# Antibody variants against ribosomal protein L38e

An arginine on a strand of the target, 50S ribosomal protein L38e from the TACK group, meets both chains of this antibody Fv. The heavy chain (HC), light chain (LC) and target are each numbered sequentially.

Target: MIYFSWWSEMPTEIKDVDEFIEISRRARYCLVKRLKDIVKLKLRTRRMLYTLKVKPSRTDEILKKIHCEVREI

Starting design: VH: QVQLVQSGAEVKKPGASVKVSCKGSGYTSDKAYYHWVRQAPGQRLEWIGEILPYTGITKYNQKFKGRVTLTVDISASTAYMELSSLRSEDTAVYYCARLPSKKGKAGNYIWGQGTLVTVSS VL: DVVMTQSPLSLPVTPGEPASISCRSSQSDDDDDGRSWYNWYLQKPGQSPQLLIYGAKIRASGVPDRFSGSGSGTDFTLKISRVEAEDVGVYYCMQENDDEDTFGQGTKVEIK

Computed backbone of the complex, before any changes:
């Protein structure tokens, strides 16, 4: 088995919500990690794990627009 | 109560096709994949593919690409897996699985009861 | 393609004793928030698979604390601190990635 090692596998923080939603079209799933004062949304794509940090009050509206399976962790 | 109920066992000849149904009840989300997994007698679990009912987007295990088609009838809350050009190696129990709600925890999938497909000449 | 390799493939056990099952992935997984792509399932005879561990080490709801998962990178382990008769069946590791799910070969745990 030959590994693909030339792609970056490190998380990339996205700050633009609309960009994150667009990336979700090519993501297999979105993970939701709810912390005390922030929610981390993570999109698993082939190349990268994209992270968006949002306030709890904005989370549900953003999740309605996500284009892949959403999973709470 | 969330459930997945699959269609009954089928017996097929080599070269035929089979279409297995998976009807969901009690679900509150269209943002959860239907996953399909099979298990041949005495063999490992094998992931076949997934479909997102909201968009119709599919992903397939490359082993089955070209022979498997996943579809969903949203109004009937029913997913379908069609496998064509059947071989004796396709004899297996076929399962569907799905997260029960839009806020479902990772790994908390509900599984159907399984559908035995037998391919014999 | 991802290959998941379990060992041992057969594990005869005596009730009350510990058991350990290893799983190795051909591709490493990135997880910076404690999420891992590795799950462990138990399939008891005649039943659908049931989740034991997700994220390499998080017990699913209702799973007894005698089950624990550990590992990172490509090497993962399921441990049963004291095997009970009800623990017999086939144990599968599974990796989720961006494209597919891949199961290991399974480890058949049975009472000797």
């Amino acid at each position: 088995m030959i590994y693909f090692s030339w792609w970056s596998e490190m998380p990339t923080e996205i700050k633009d919500v609309d960009e994150f939603i667009e990336i979700s079209r090519r993501a297999r799933y979105c993970l939701v990690k709810r912390l005390k004062d922030i929610v981390k949304l993570k999109l698993r794509t082939r190349r990268m794990l994209y992270t968006l940090k949002v306030k709890p009050s904005r989370t549900d509206e953003i999740l309605k627009k996500i284009h892949c399976e959403v999973r709470e962790i | 109560q969330v459930q997945l109920v699959q269609s009954g066992a089928e017996v097929k000849k080599p070269g035929a096709s089979v279409k297995v149904s998976c009807k969901g009840s009690g679900y509150t989300s269209d943002k959860a994949y239907y996953h399909w997994v099979r298990q041949a007698p005495g063999q490992r679990l094998e992931w076949i593919g997934e479909i997102l009912p909201y968009t119709g987007i599919t992903k397939y295990n490359q082993k089955f690409k070209g022979r498997v088609t996943l579809t969903v009838d949203i109004s009937a809350s029913t997913a379908y897996m069609e496998l064509s050009s059947l071989r004796s190696e396709d004899t297996a129990v076929y399962y569907c699985a799905r997260l029960p709600s839009k806020k479902g925890k990772a790994g908390n999938y509900i599984w159907g009861q399984g559908t035995l497909v037998t391919v014999s000449s | 393609d991802v290959v998941m390799t379990q060992s041992p493939l057969s594990l005869p056990v005596t009730p009350g004793e510990p058991a350990s099952i290893s799983c190795r992935s051909s591709q490493s997984d990135d997880d910076d928030d404690g999420r891992s792509w590795y799950n462990w399932y138990l399939q008891k005879p005649g039943q659908s698979p049931q989740l034991l561990i997700y994220g390499a080490k998080i017990r699913a709801s209702g799973v007894p604390d005698r089950f624990s998962g550990s590992g990172s990178g490509t090497d993962f382990t399921l441990k049963i601190s004291r095997v009970e008769a009800e623990d017999v069946g086939v144990y599968y590791c599974m990796q989720e990635n961006d494209d597919e799910d891949t199961f290991g070969q399974g480890t058949k745990v049975e009472i000797k």

That residue, target Arg28, initially lies against HC Tyr33 and forms salt bridges with HC Glu50 and LC Asp101. All structures and binding effects here are computed rather than measured. Each design is made from, and compared with, the baseline: the best design so far.

## Design 1

Is binding lost with HC Y33K?

Prediction: Yes, it declines sharply. In CDR-H1, Tyr33 rests against target Arg28 and Glu69 and hydrogen-bonds to the Arg28 backbone. The lysine variant has no reliable pose, but exchanging a ring for a positive charge beside arginine is plausibly unfavorable.

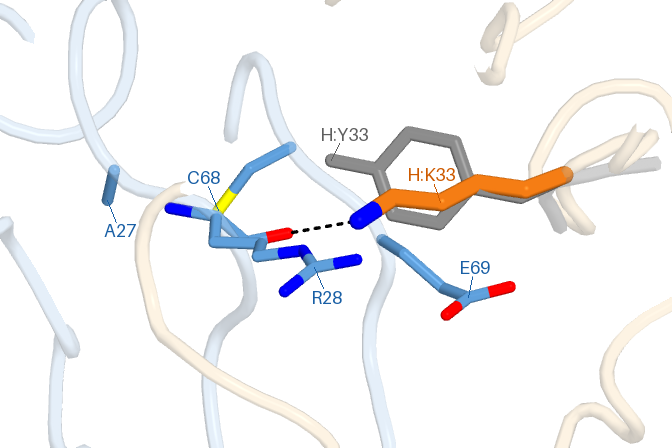
HC Y33K, with the old side chain gray, the new one orange, and target residues including Arg28 and Glu69 blue. Each close-up shows one of several predicted models, with close polar atoms joined by dashes; the text counts only contacts that most of the models share.

## Design 2

What happens to binding in the HC Y33P variant?

Prediction: It likely drops steeply, and the binder's placement becomes uncertain. HC Tyr33 also hydrogen-bonds to target Glu69 through its backbone. Proline lacks both an aromatic ring and a backbone NH, so it may forfeit packing and bonding together.

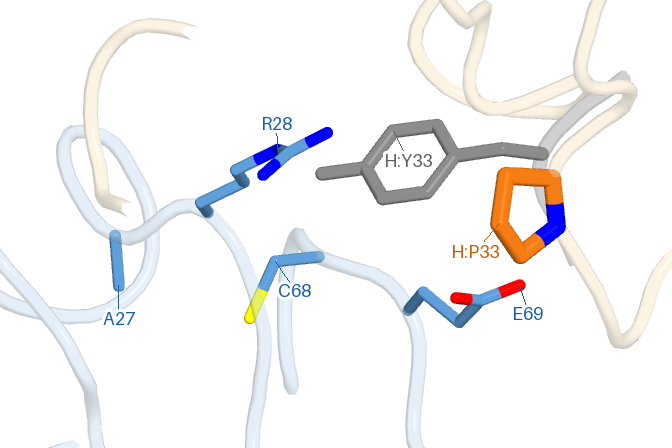
HC Y33P laid onto the baseline pose, near target Arg28 and Glu69.

## Design 3

Does HC K59A improve or worsen binding to the target?

Prediction: It worsens it. Lys59 in CDR-H2 lies against target Arg28. Alanine is probably too short to reach, though there is no trustworthy pose to check.

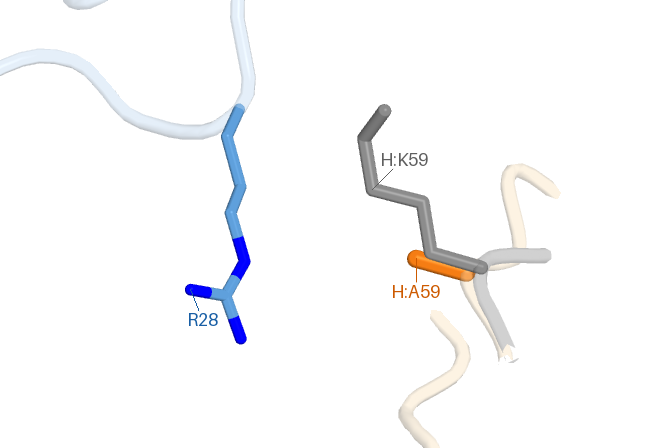
HC K59A laid onto the baseline pose, near target Arg28.

## Design 4

Does the antibody bind the target better with HC L99K?

Prediction: No, worse. Leu99 in CDR-H3 sits against target Glu69. Lysine could in principle pair with that acid, yet no dependable complex emerges. Nearby target Arg71 may repel it.

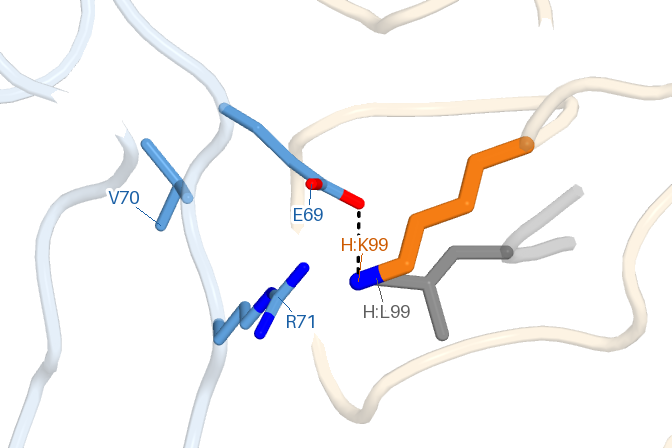
HC L99K with target Glu69, Val70 and Arg71.

## Design 5

After HC G104Y, how well does this antibody bind?

Prediction: Probably about as well as before. Gly104 in CDR-H3 shares a backbone hydrogen bond with target Glu72. Tyrosine finds no lasting contact, and HC Ala106 also loses its bond to Glu72. Gains elsewhere, including a salt bridge from LC Asp99 to target Arg46, may compensate. The starting design remains the baseline.

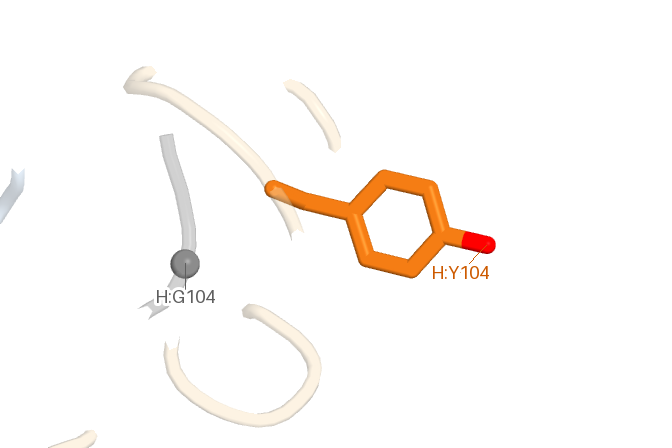
HC G104Y, with no target residue close enough to draw.

## Design 6

Is binding lost with HC G104S?

Prediction: No, there is a large gain. Serine keeps the backbone bond to target Glu72, and HC Lys105 now leans on that residue, although HC Tyr109 loses its hydrogen bond to target Arg71. A small side chain may steady the loop where tyrosine's bulk disturbs it. This change joins the baseline.

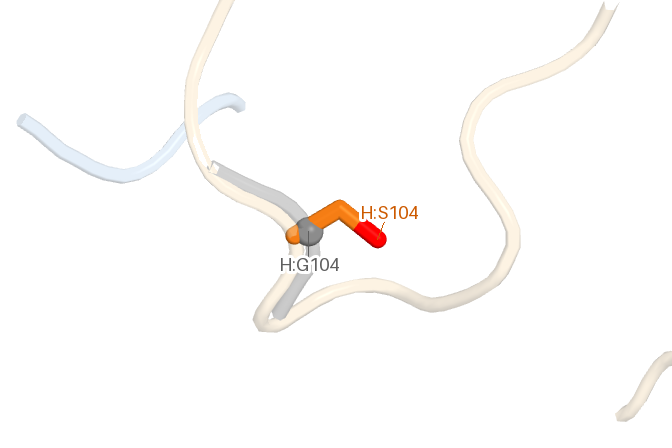
HC G104S, with no target residue close enough to draw.

## Design 7

What happens to binding in the HC L52F variant?

Prediction: It likely goes up. In the baseline, Leu52 of CDR-H2 only grazes target His67 and Cys68. Phenylalanine settles against target Cys68 and Glu69, suggesting that its broad ring covers this loop better. The baseline now carries HC L52F/G104S.

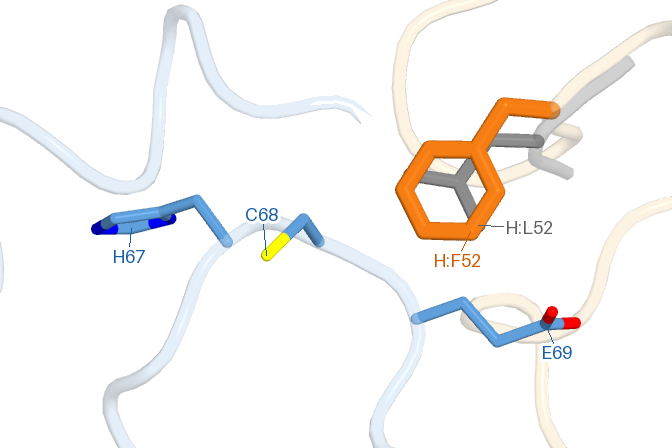
HC L52F with target His67, Cys68 and Glu69.

## Design 8

Does HC Y33P improve or worsen binding on this baseline?

Prediction: It worsens it greatly. HC Tyr33 still engages target Arg28 and Glu69 in the baseline, and proline again leaves the pose unresolved. The retained changes apparently cannot make up for those contacts.

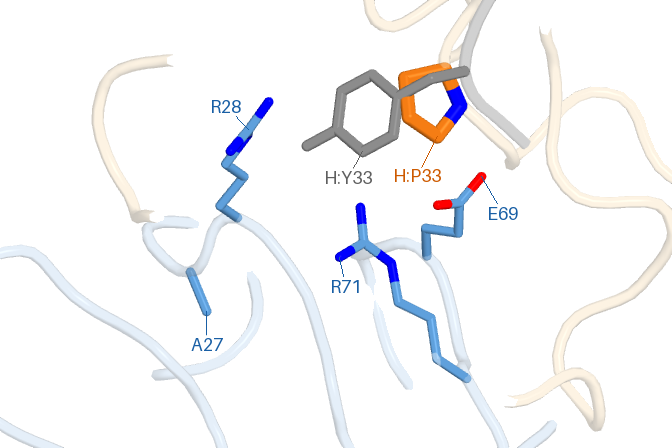
HC Y33P laid onto the baseline pose, near target Arg28, Glu69 and Arg71.

## Design 9

Does the current baseline bind better with HC Y33K?

Prediction: No, far worse. Lysine preserves the tyrosine's contacts with target Arg28 and Glu69, but brings positive charge close to target Arg28 and Arg71, which suggests repulsion. Hydrogen bonds from HC Lys31 to target Ile66 and HC Tyr54 to target His67 also disappear.

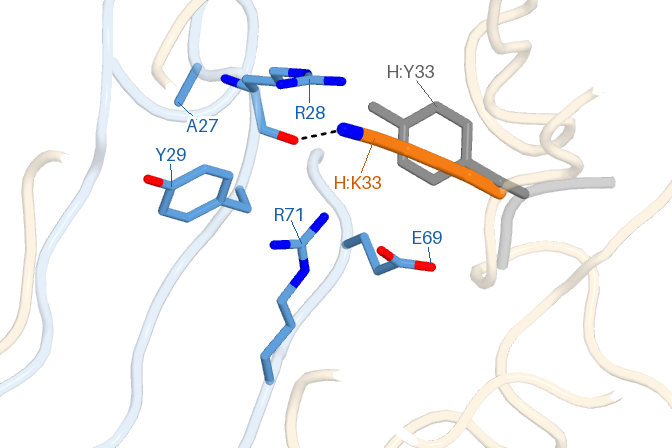
HC Y33K with target Arg28, Glu69 and Arg71.

## Design 10

After LC N97I, how well does this antibody bind?

Prediction: Probably less well than before. The backbone of Asn97 in CDR-L3 hydrogen-bonds to target Arg28, whereas isoleucine holds no stable contact. LC Asp98 and Glu100 lose contacts too, so the branched side chain may distort the loop. New CDR-L1 salt bridges to target Lys42 and Arg44 seem insufficient compensation.

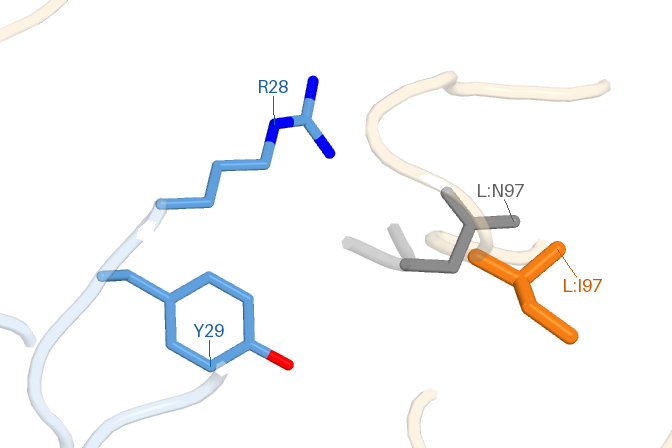
LC N97I with target Arg28 and Tyr29.

## Design 11

Is binding lost with HC A106K?

Prediction: Yes, it declines severely. Ala106 in CDR-H3 nestles against target Arg71 and pairs its backbone with target Glu72. Lysine gives up these contacts and lies against target Ile73 instead. It is probably too long, and unfavorably charged, to fit beside the arginine.

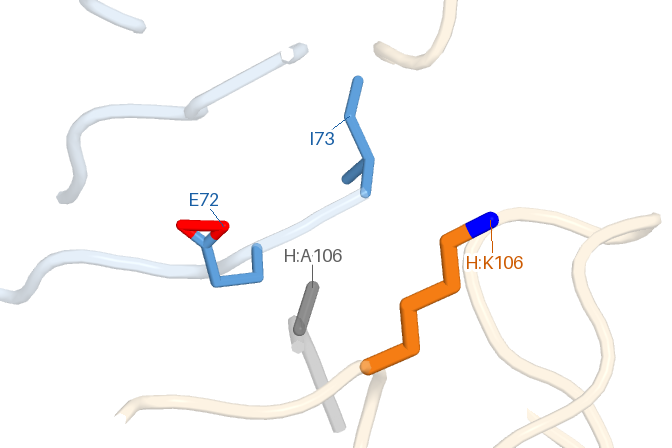
HC A106K near target Glu72 and Ile73, with the old binder laid onto the new pose.

## Design 12

What happens to binding in the HC K105N variant?

Prediction: It likely goes down. Lys105 in CDR-H3 rests on target Glu72, which the shorter, neutral asparagine hardly reaches. The pose shifts, and HC Ala106 loses its packing against target Arg71. Lysine's length or charge may help position the loop.

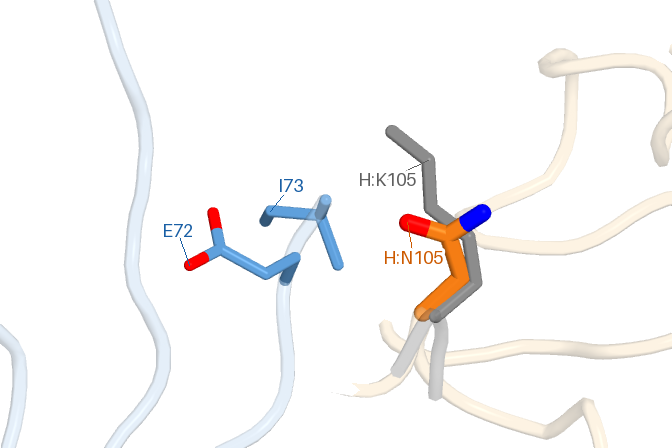
HC K105N with target Glu72 and Ile73.

## Design 13

Does HC Y109F improve or worsen binding?

Prediction: It worsens it. Tyr109 in CDR-H3 only brushes target Arg71, and phenylalanine makes no persistent contact, while CDR-L1 gains salt bridges. The missing hydroxyl seems to matter, but the contacts do not show why.

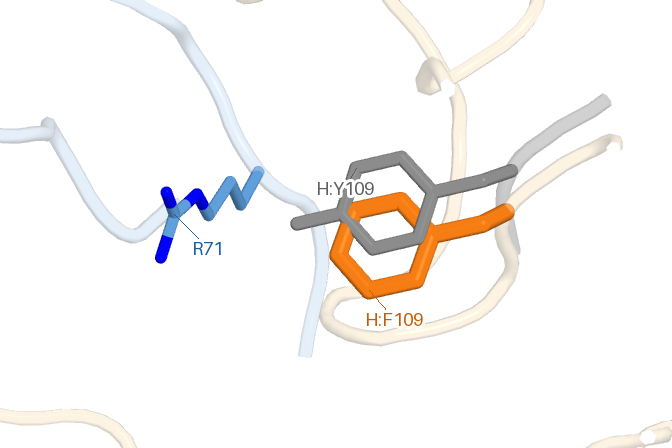
HC Y109F with target Arg71.

## Design 14

Does the antibody bind the target better with HC K31H?

Prediction: No, worse. Lys31 in CDR-H1 hydrogen-bonds to the backbone of target Lys64 and Ile66, where a helix gives way to a loop. Histidine merely skims this region, probably lacking the reach. HC Tyr54 also loses its hydrogen bond to target His67.

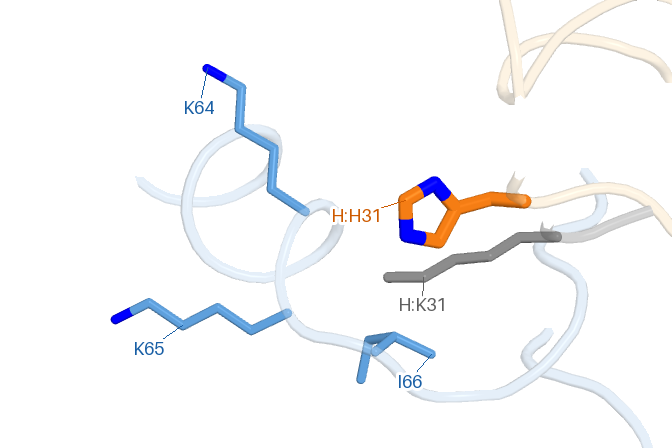
HC K31H with target Lys64, Lys65 and Ile66.

## Design 15

After LC G34L, how well does this antibody bind?

Prediction: Probably better than before. Gly34 in CDR-L1 grazes target Tyr29, Arg44 and Leu49, and leucine only brushes Arg44, so the benefit looks indirect. Salt bridges form from LC Glu96 to target Arg28 and LC Asp99 to target Arg46. These may outweigh the lost backbone bonds from LC Asn97 and Glu100 to target Arg28. This change joins the baseline.

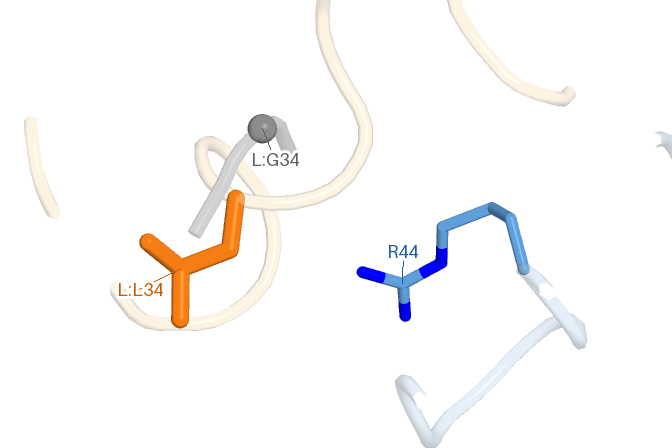
LC G34L near target Arg44, with the old binder laid onto the new pose.

## Design 16

Is binding lost with HC K59W?

Prediction: Yes, it declines steeply. HC Lys59 now sits near the like charge of target Arg28, yet replacing it with tryptophan leaves no credible pose. Since alanine also does poorly, a long, slender side chain may matter more here than removing the charge.

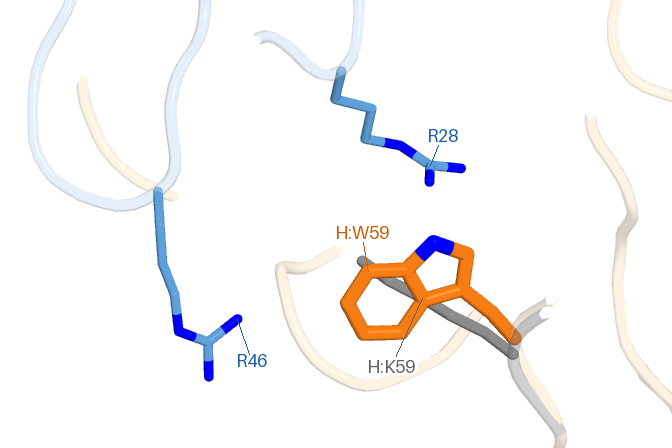
HC K59W laid onto the baseline pose, near target Arg28 and Arg46.

## Design 17

What happens to binding in the LC Y54F variant?

Prediction: It likely goes down. Either ring at this framework position lies against target Ile73, and HC Lys102 even gains contacts in the variant. The contacts leave the cost of removing the hydroxyl unexplained.

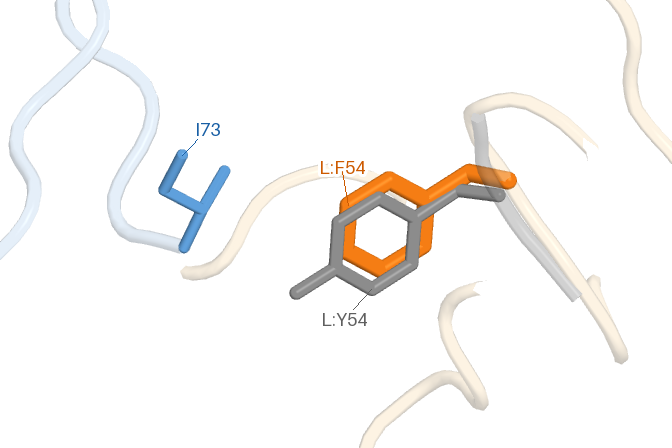
LC Y54F near target Ile73, with the old binder laid onto the new pose.

## Design 18

Does HC F52V improve or worsen binding?

Prediction: It worsens it greatly. HC Phe52 covers target Cys68 and Glu69, while the valine variant cannot be placed reliably. Together with leucine's light contact, this suggests that the position needs reach and a broad surface.

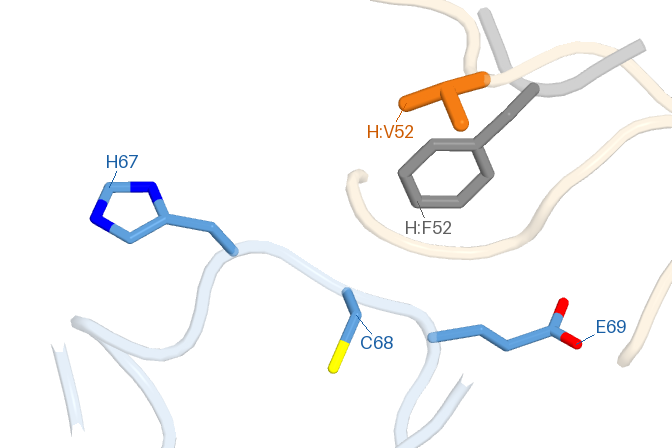
HC F52V with target His67, Cys68 and Glu69.

## What this target wants

The best design combines HC L52F/G104S with LC G34L. It has a confidently modelled interface and is predicted to bind far better than the start.

Final design: VH: QVQLVQSGAEVKKPGASVKVSCKGSGYTSDKAYYHWVRQAPGQRLEWIGEIFPYTGITKYNQKFKGRVTLTVDISASTAYMELSSLRSEDTAVYYCARLPSKKSKAGNYIWGQGTLVTVSS VL: DVVMTQSPLSLPVTPGEPASISCRSSQSDDDDDLRSWYNWYLQKPGQSPQLLIYGAKIRASGVPDRFSGSGSGTDFTLKISRVEAEDVGVYYCMQENDDEDTFGQGTKVEIK

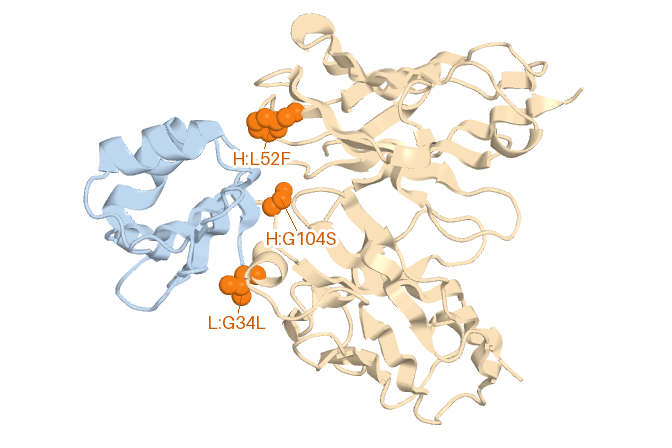
The final complex, with the target pale blue, the binder pale orange, and the side chains of HC L52F/G104S and LC G34L as orange spheres.

The predictions favor surrounding target Arg28 with the ring of HC Tyr33 and the acids HC Glu50 and LC Glu96, the latter also pairing with target Arg71. The target loop from Ile66 to Glu69 is best met by a long hydrogen-bond donor at HC 31, an aromatic ring at HC 52 and leucine at HC 99. Along target Glu72, the preferred arrangement is backbone pairing by small residues, HC Ser104 and Ala106, with lysine between them. Leucine is favored at LC 34, perhaps because it helps light-chain acids meet target arginines.

The predictions argue against lysine at HC 33, 99 or 106, all near target arginines, and against proline at HC 33 or valine at HC 52. They also favor keeping HC Lys59, HC Tyr109, LC Tyr54 and LC Asn97, however modest their contacts appear.